# An antibody Fv against a Nitrosopumilales rubrerythrin diiron-binding domain-containing protein

Target sequence: MPERTLGDNPYNVVHQLTKTLEFLSRVDKYIEDAAKTNNAKFEEMWKIIKTDREKHASLLKEFLVTEMKENRF

Starting Fv, with the heavy (H:) and light (L:) chains each numbered sequentially: VH: QVQLVQSGAEVKKPGASVKVSCKASGYTFLRHSVHWVRQAPGQGLEWMGEIFPGLNSTNYNEKFKSRVTMTRDTSTSTVYMELSSLRSEDTAVYYCARYDVFTTLDLWGQGTTVTVSS VL: DIQMTQSPSSLSASVGDRVTITCRASQGVDDDLAWYQQKPGKAPKLLIYSADSLHTGVPSRFSGSGSGTDFTFTISSLQPEDIATYYCQQYLLRPLTFGQGTKLEIK

Predicted starting complex, target first:
């Protein structure tokens, strides 16, 4: 039987990293749209969300590196 | 202990610049804007602007935009407000305050007195 | 810019009195209205946010009401430690703006 291209854990890491980066590619537009309302609360809420997702991307990247070093990637 | 601690009093001549520091502790520095509010002697409160440390992004009151710069140092959890081309009417107590999206300015520094005199 | 007008500018009252301060916005601010207490030589202290929500640790004799353009701050029974200047502040739109303040004294 052919082996799957990725095991479940490395697949989940790649999948979530990709989704996080897709969001980060859009979030500056969301911040810009909130800024146009001149409402500090809405703009700050998006800035908080972006900041957290940048941390998530860094964590998922570290997971990816670990899976590669252990030859599970 | 959740707090904002500001740098000490400053005496400046007209035309000089002042840079006030505001060190945060006890909360997640990168997730809250820090706002700057000043108060001239015997006067009310005036909003100068804000910095969001997590993204190093700023919004300034148009009144100050040409003279104010806000920066941060994430390694020390410190924000700075620099006001240039000082005039006697810039004599005031300068406060930093943490912004919270639910409660607004809910944590204030002790204030920094800046005196501008010839 | 949204201008905030407080009334009165100063007020004398006796211990135990009900004290009322009003704040009017030049345009609607929904309920994005806060009240601060400032004692001489001290930073402002948040008392009320969202027009009527009491901040943590604030005594229940303080209350707020209103929405849109007209807001009221009330001390139900004035205490000696309530001597201060009180400020309203809107936070719907930048620039964030404060009322001129109401200086409260005990007679």

All structures here were modelled, and every effect on binding is a prediction drawn from them, not a measurement.

## The heavy-chain loops along the target helix

The first candidate, H:Arg31→Gly with H:Tyr99→Val, appeared to impair predicted binding severely. In the starting template, H:Arg31 of CDR-H1 formed a salt bridge with the target's Asp52, and H:Tyr99 of CDR-H3 lay against the target's Glu44. Glycine cannot supply that charge, and valine has much less surface than a ring. The candidate had no reliable placement on the target, and either loss could have been responsible.

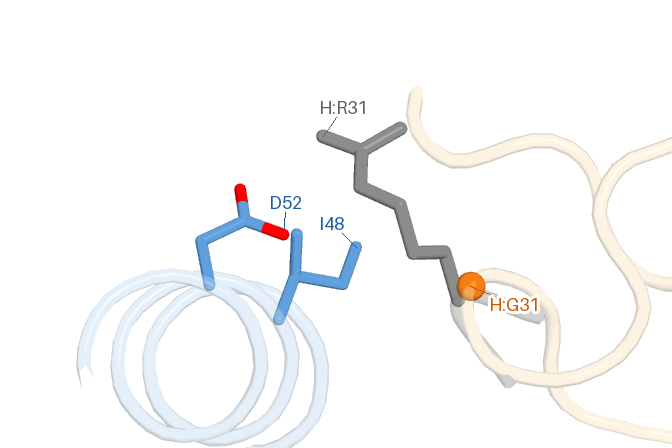
H:Arg31→Gly overlaid on the template's pose near Ile48 and Asp52, with the old side chain gray, the new one orange and target residues blue. These views use one predicted model apiece and draw its polar contacts as dashes; a bond that most other predictions lack is treated as absent in the text.

The template was next changed by H:His32→Val and H:Tyr99→Lys, and what followed was a large predicted impairment. H:His32 had only grazed Glu44, while H:Tyr99 had rested against it. Lysine might seem a natural partner for a glutamate, but no convincing complex emerged. Both candidates lacking the tyrosine had fared badly, suggesting that its ring mattered more than a complementary charge.

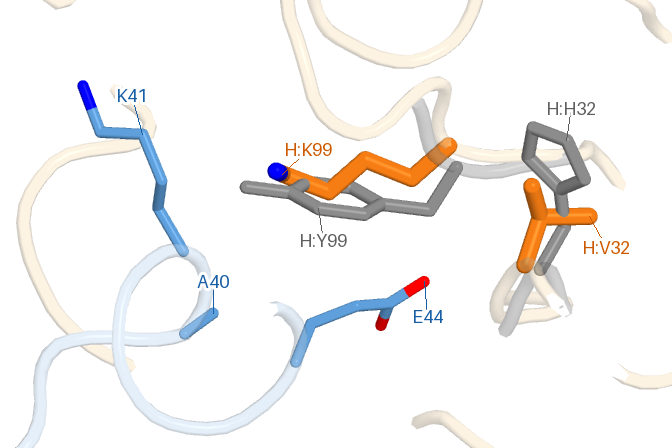
H:Tyr99→Lys and H:His32→Val overlaid on the template's pose, with target Ala40, Lys41 and Glu44.

## CDR-L3 and the neighbouring heavy-chain loops

Following H:Glu50→Ile and L:Leu93→Tyr, modelled binding was greatly reduced. H:Glu50 of CDR-H2 had sat close to the like-charged Glu44, and L:Leu93 of CDR-L3 had leaned on Asn38 in a target loop. Removing the acid should have eased repulsion, so the cost may have come from fitting a branched isoleucine or a bulky tyrosine. Without a dependable pose, the contacts could not say which.

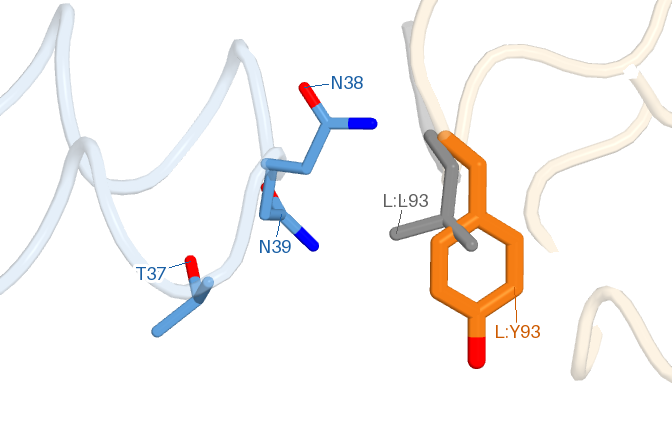
L:Leu93→Tyr overlaid on the template's pose beside target Thr37, Asn38 and Asn39.

The computed verdict on H:Val101→Ile with L:Leu96→Phe was improved binding. H:Val101 of CDR-H3 had touched Glu44 and Met45; isoleucine touched Glu44 and Ile48, a helical turn farther along. L:Leu96 had made no persistent contact, whereas phenylalanine reached Ala40. Both mutations added nonpolar bulk and plausibly filled space at the interface. This candidate became the template.

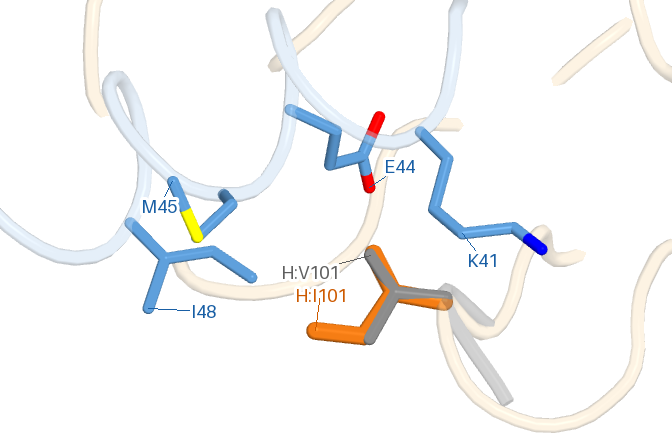
H:Val101→Ile with target Lys41, Glu44, Met45 and Ile48.

With H:Leu30→Met and H:Ser57→Gly, predicted affinity fell steeply, and the Fv found no well-defined position. H:Leu30 had only brushed the target's Thr51 and Lys55, but H:Ser57 had hydrogen-bonded to Lys47. Glycine removed that hydroxyl and may also have loosened CDR-H2, making it the likelier cause, though it was not tested alone.

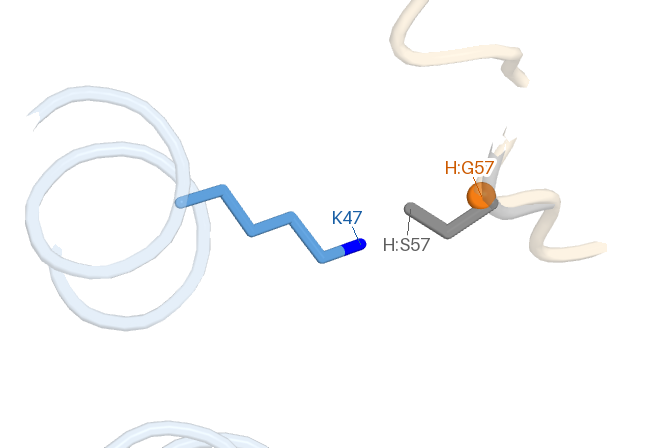
H:Ser57→Gly overlaid on the template's pose next to target Lys47.

When L:Leu93→Lys and L:Arg94→Tyr were applied, predicted binding went up. L:Lys93 kept the leucine's contact with Asn38 and added a hydrogen bond to the backbone of Thr37. L:Arg94 had formed a salt bridge with Glu43, but also lay near the positive Lys47. Tyrosine gave up both, along with a backbone-to-backbone bond to Asn38, while retaining another backbone hydrogen bond to Asn38 and the contact with Ala40.

Elsewhere, H:Ile101 gained Met45, and L:Leu92 made a main-chain hydrogen bond with the Ala40 backbone. The new bonds and the relief of repulsion apparently outweighed the lost salt bridge. Both mutations were carried into the template.

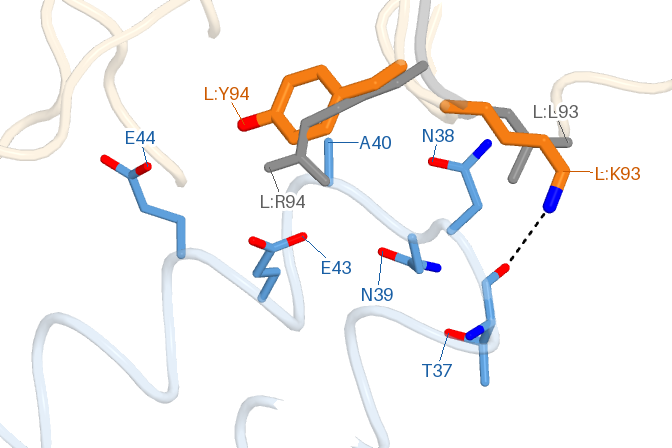
L:Arg94→Tyr and L:Leu93→Lys with target Thr37, Asn38, Asn39, Ala40, Glu43 and Glu44.

## CDR-H2 and its light-chain partners

H:Gly54→Thr with L:Tyr94→Phe appeared to weaken modelled binding. Threonine turned a glancing contact with Thr51 into a fuller one, and phenylalanine preserved the tyrosine's interactions with Asn38 and Ala40, so the contacts did not explain the decline. CDR-H2 may have needed the backbone freedom of glycine, or the tyrosine hydroxyl may have helped in a less obvious way.

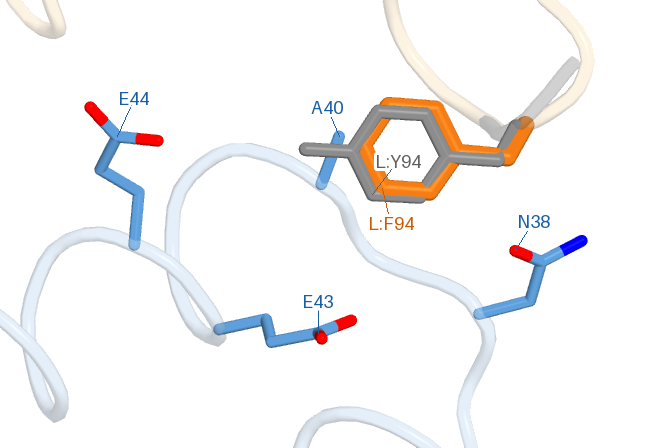
L:Tyr94→Phe with target Asn38, Ala40, Glu43 and Glu44.

The next candidate carried H:Gly54→Asp and H:Leu55→Phe, and the predicted consequence was impairment. Aspartate met Thr51 and hydrogen-bonded to it, but brought a negative charge near the target's Glu54. Phenylalanine lay against Lys47 and Lys50, as leucine had. H:Glu50 gained a salt bridge to Lys47 and L:Tyr91 gained contact with Lys41, yet these did not compensate. Repulsion may have contributed, although a preference for glycine would account for both candidates mutated at H:54.

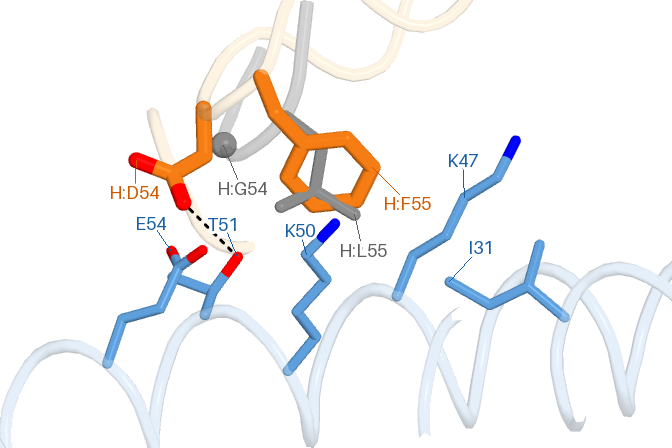
H:Leu55→Phe and H:Gly54→Asp with target Ile31, Lys47, Lys50, Thr51 and Glu54.

## The flanks and centre of the paratope

After H:Arg31→Leu and L:Leu92→Val, computed binding was sharply reduced, with no trustworthy pose. Leucine could not reproduce the arginine's salt bridge to Asp52. L:Leu92 had bonded to Ala40 through its backbone, which valine could do in principle, though branching so near the main chain might have disturbed the loop. This was a second large setback involving the loss of H:Arg31.

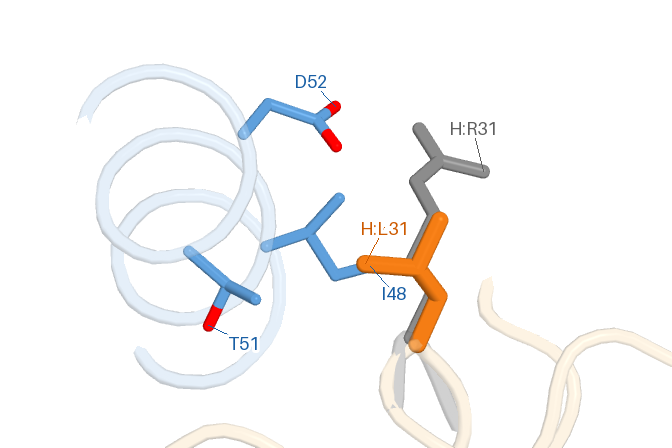
H:Arg31→Leu with target Ile48, Thr51 and Asp52.

The verdict on H:Ile101→Phe with L:Lys93→Ser was a large drop in predicted binding. Isoleucine had nestled among Glu44, Met45 and Ile48, where a rigid ring may have been too big. Serine was probably too short to replace lysine against Thr37 and Asn38. The complex could not be placed with confidence, so both explanations remained tentative.

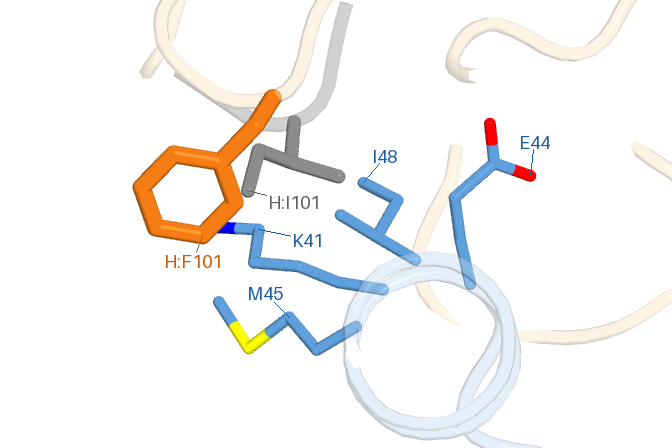
H:Ile101→Phe overlaid on the template's pose among target Lys41, Glu44, Met45 and Ile48.

Through H:Phe52→Leu and L:Leu92→Ala the template was trimmed at two sites, and its predicted affinity fell. The CDR-H2 phenylalanine had spanned Glu44, Lys47 and Ile48; leucine reached only the last two. H:Ser33 also lost its backbone hydrogen bond to Glu44, although L:Tyr94 gained a hydrogen bond to that residue. Since L:Ala92 kept the backbone bond to Ala40, the looser heavy-chain hold on Glu44 seemed the more probable cause.

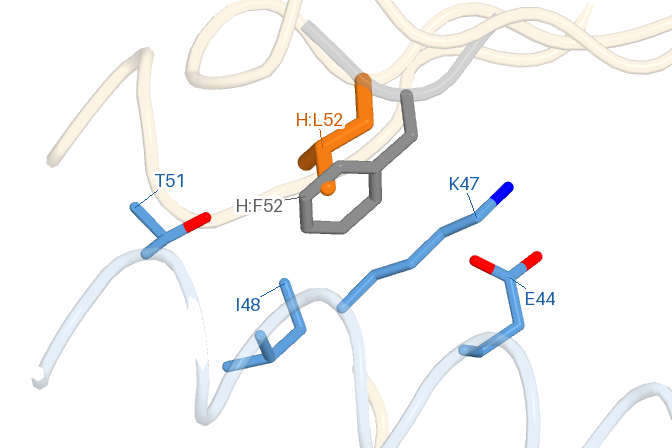
H:Phe52→Leu with target Glu44, Lys47, Ile48 and Thr51.

Once H:Ile101→Asp and L:Tyr91→Leu were introduced, expected binding went far down and no credible pose remained. L:Tyr91 had scarcely met Ala40, though it may have supported the surrounding loops. Aspartate would have put a charge where isoleucine had contacted the nonpolar Met45 and Ile48, and beside the acidic Glu44. That combination of burial and repulsion was likely to be costly.

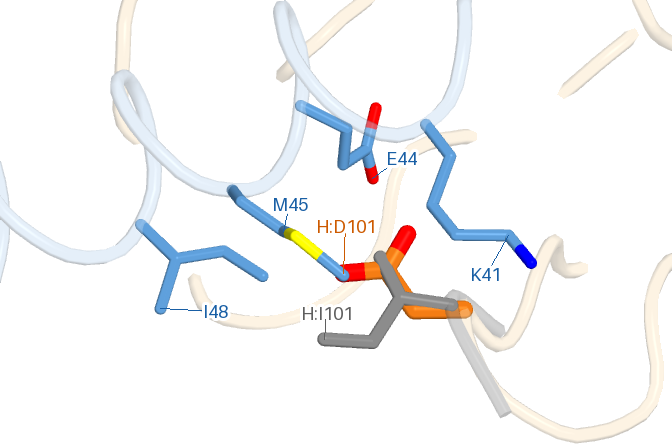
H:Ile101→Asp overlaid on the template's pose among target Lys41, Glu44, Met45 and Ile48.

## Around the target's Lys47, Lys41 and Asp52

H:Glu50→Leu with H:Leu55→Ile appeared to improve predicted binding. Leucine removed the negative charge near Glu44 and made only faint contact with Lys47, while H:Ile55 kept the contacts with Lys47 and Lys50. The neighbours engaged Lys47 more fully, H:Ser57 by packing against it and H:Asn59 through a new hydrogen bond. This candidate became the template.

Relief of repulsion was a plausible contributor, but the earlier isoleucine at H:50 had removed the same charge in a candidate that fared badly. Side-chain shape, the accompanying L:Tyr93 or the different template could have explained the contrast.

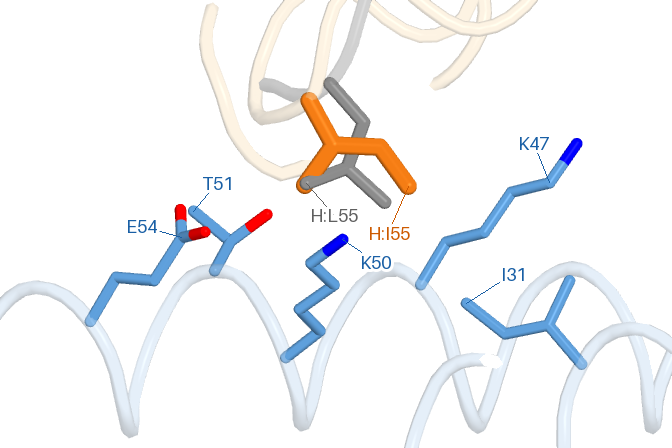
H:Leu55→Ile with target Ile31, Lys47, Lys50, Thr51 and Glu54.

The template was then altered by H:Phe52→Lys and L:Leu92→Gln, and the modelled result was severe impairment, without a settled pose. Lysine replaced the ring covering Glu44, Lys47 and Ile48 with a flexible, charged chain. Any attraction to Glu44 may have been offset by lost packing and the nearby Lys47. What glutamine did to the L:92 backbone bond with Ala40 could not be determined.

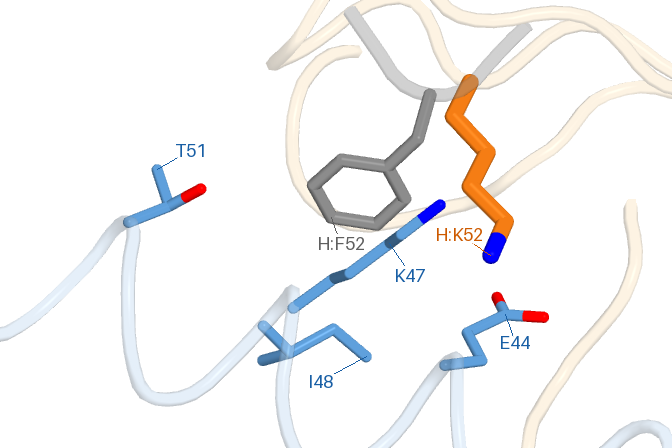
H:Phe52→Lys with target Glu44, Lys47, Ile48 and Thr51.

Following H:Phe52→Tyr and L:Phe96→Thr, predicted binding was much reduced. Tyrosine retained Lys47 and Ile48 and hydrogen-bonded to Thr51, but lost Glu44, as leucine had at this position. The small L:Thr96 no longer reached Ala40, and H:Asn59 lost its bond to Lys47. The new hydrogen bond seemed a poor exchange for packing lost on both chains.

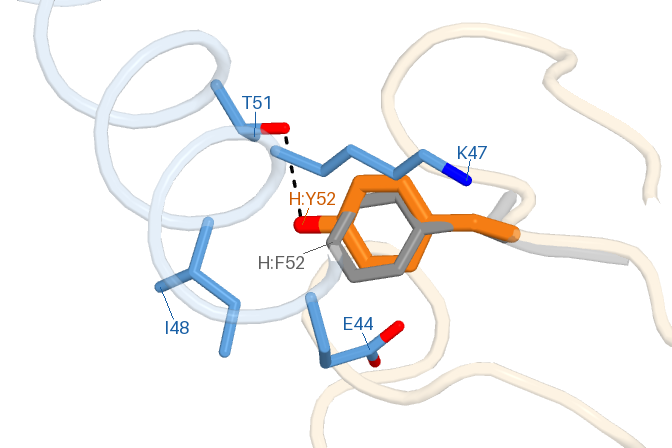
H:Phe52→Tyr with target Glu44, Lys47, Ile48 and Thr51.

The computed verdict on H:Arg31→Phe with L:Asp32→Phe was reduced binding. H:Phe31 lay across Ile48, Thr51 and Asp52 in place of the salt bridge to Asp52. In CDR-L1, L:Phe32 rested on Lys41, with which the aspartate had formed another salt bridge. The rings maintained contact, which may be why a pose survived here when none did with glycine or leucine at H:31, but they apparently could not make up for two ion pairs.

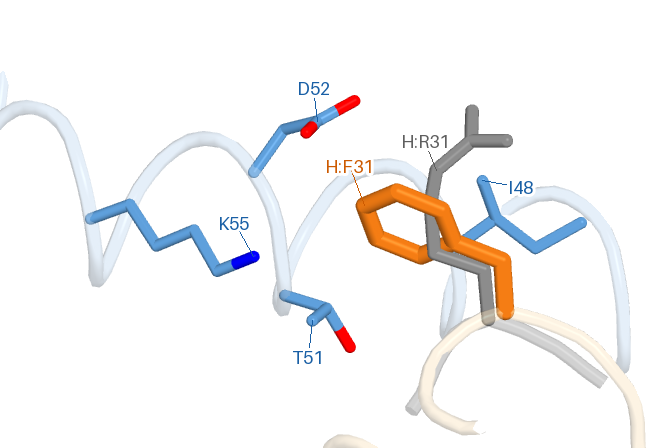
H:Arg31→Phe with target Ile48, Thr51, Asp52 and Lys55.

## The resulting Fv and the target's preferences

The best design combined H:Glu50→Leu, H:Leu55→Ile, H:Val101→Ile, L:Leu93→Lys, L:Arg94→Tyr and L:Leu96→Phe. It was predicted to bind far better than the starting Fv, with an interface modelled at moderate confidence.

Its sequence was: VH: QVQLVQSGAEVKKPGASVKVSCKASGYTFLRHSVHWVRQAPGQGLEWMGLIFPGINSTNYNEKFKSRVTMTRDTSTSTVYMELSSLRSEDTAVYYCARYDIFTTLDLWGQGTTVTVSS VL: DIQMTQSPSSLSASVGDRVTITCRASQGVDDDLAWYQQKPGKAPKLLIYSADSLHTGVPSRFSGSGSGTDFTFTISSLQPEDIATYYCQQYLKYPFTFGQGTKLEIK

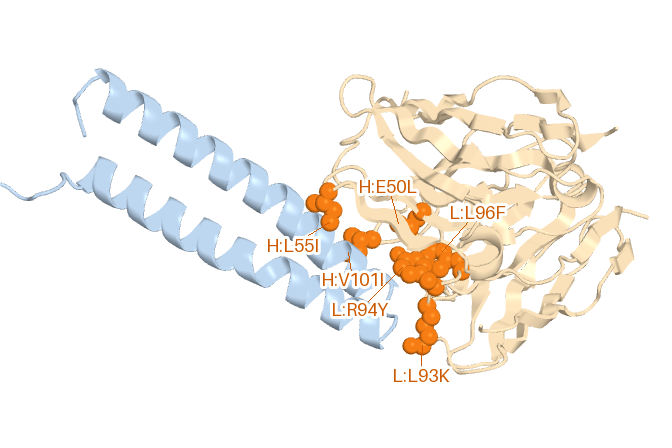
The whole final complex, with the target pale blue, the binder pale orange and the side chains that differ from the start as orange spheres.

Because mutations always came in pairs, the preference at any one position remained an inference. At the centre, the predictions favored close packing over the target's Glu44, Met45 and Ile48, with phenylalanine at H:52, tyrosine at H:99 and isoleucine at H:101, while H:Ser33 hydrogen-bonded to Glu44. Around Lys47 they favored uncharged residues: aliphatic H:Leu50 and H:Ile55, with H:Ser57 and H:Asn59 as hydrogen-bond partners, the latter also reaching Glu43.

On the flanks, they favored keeping the salt bridges from H:Arg31 to Asp52 and from L:Asp32 to Lys41. The target's Thr37 to Ala40 stretch was best met by hydrogen bonds involving backbone atoms, from L:Leu92, L:Lys93 and L:Tyr94, with the ring of L:Phe96 against Ala40.

The predictions argued against putting charges into the central packing positions or acids near Glu44 and Glu54. They also disfavored a ring at H:101, replacing H:Gly54, stripping the hydroxyl from H:Ser57, and giving up established packing or salt bridges for new contacts at the periphery.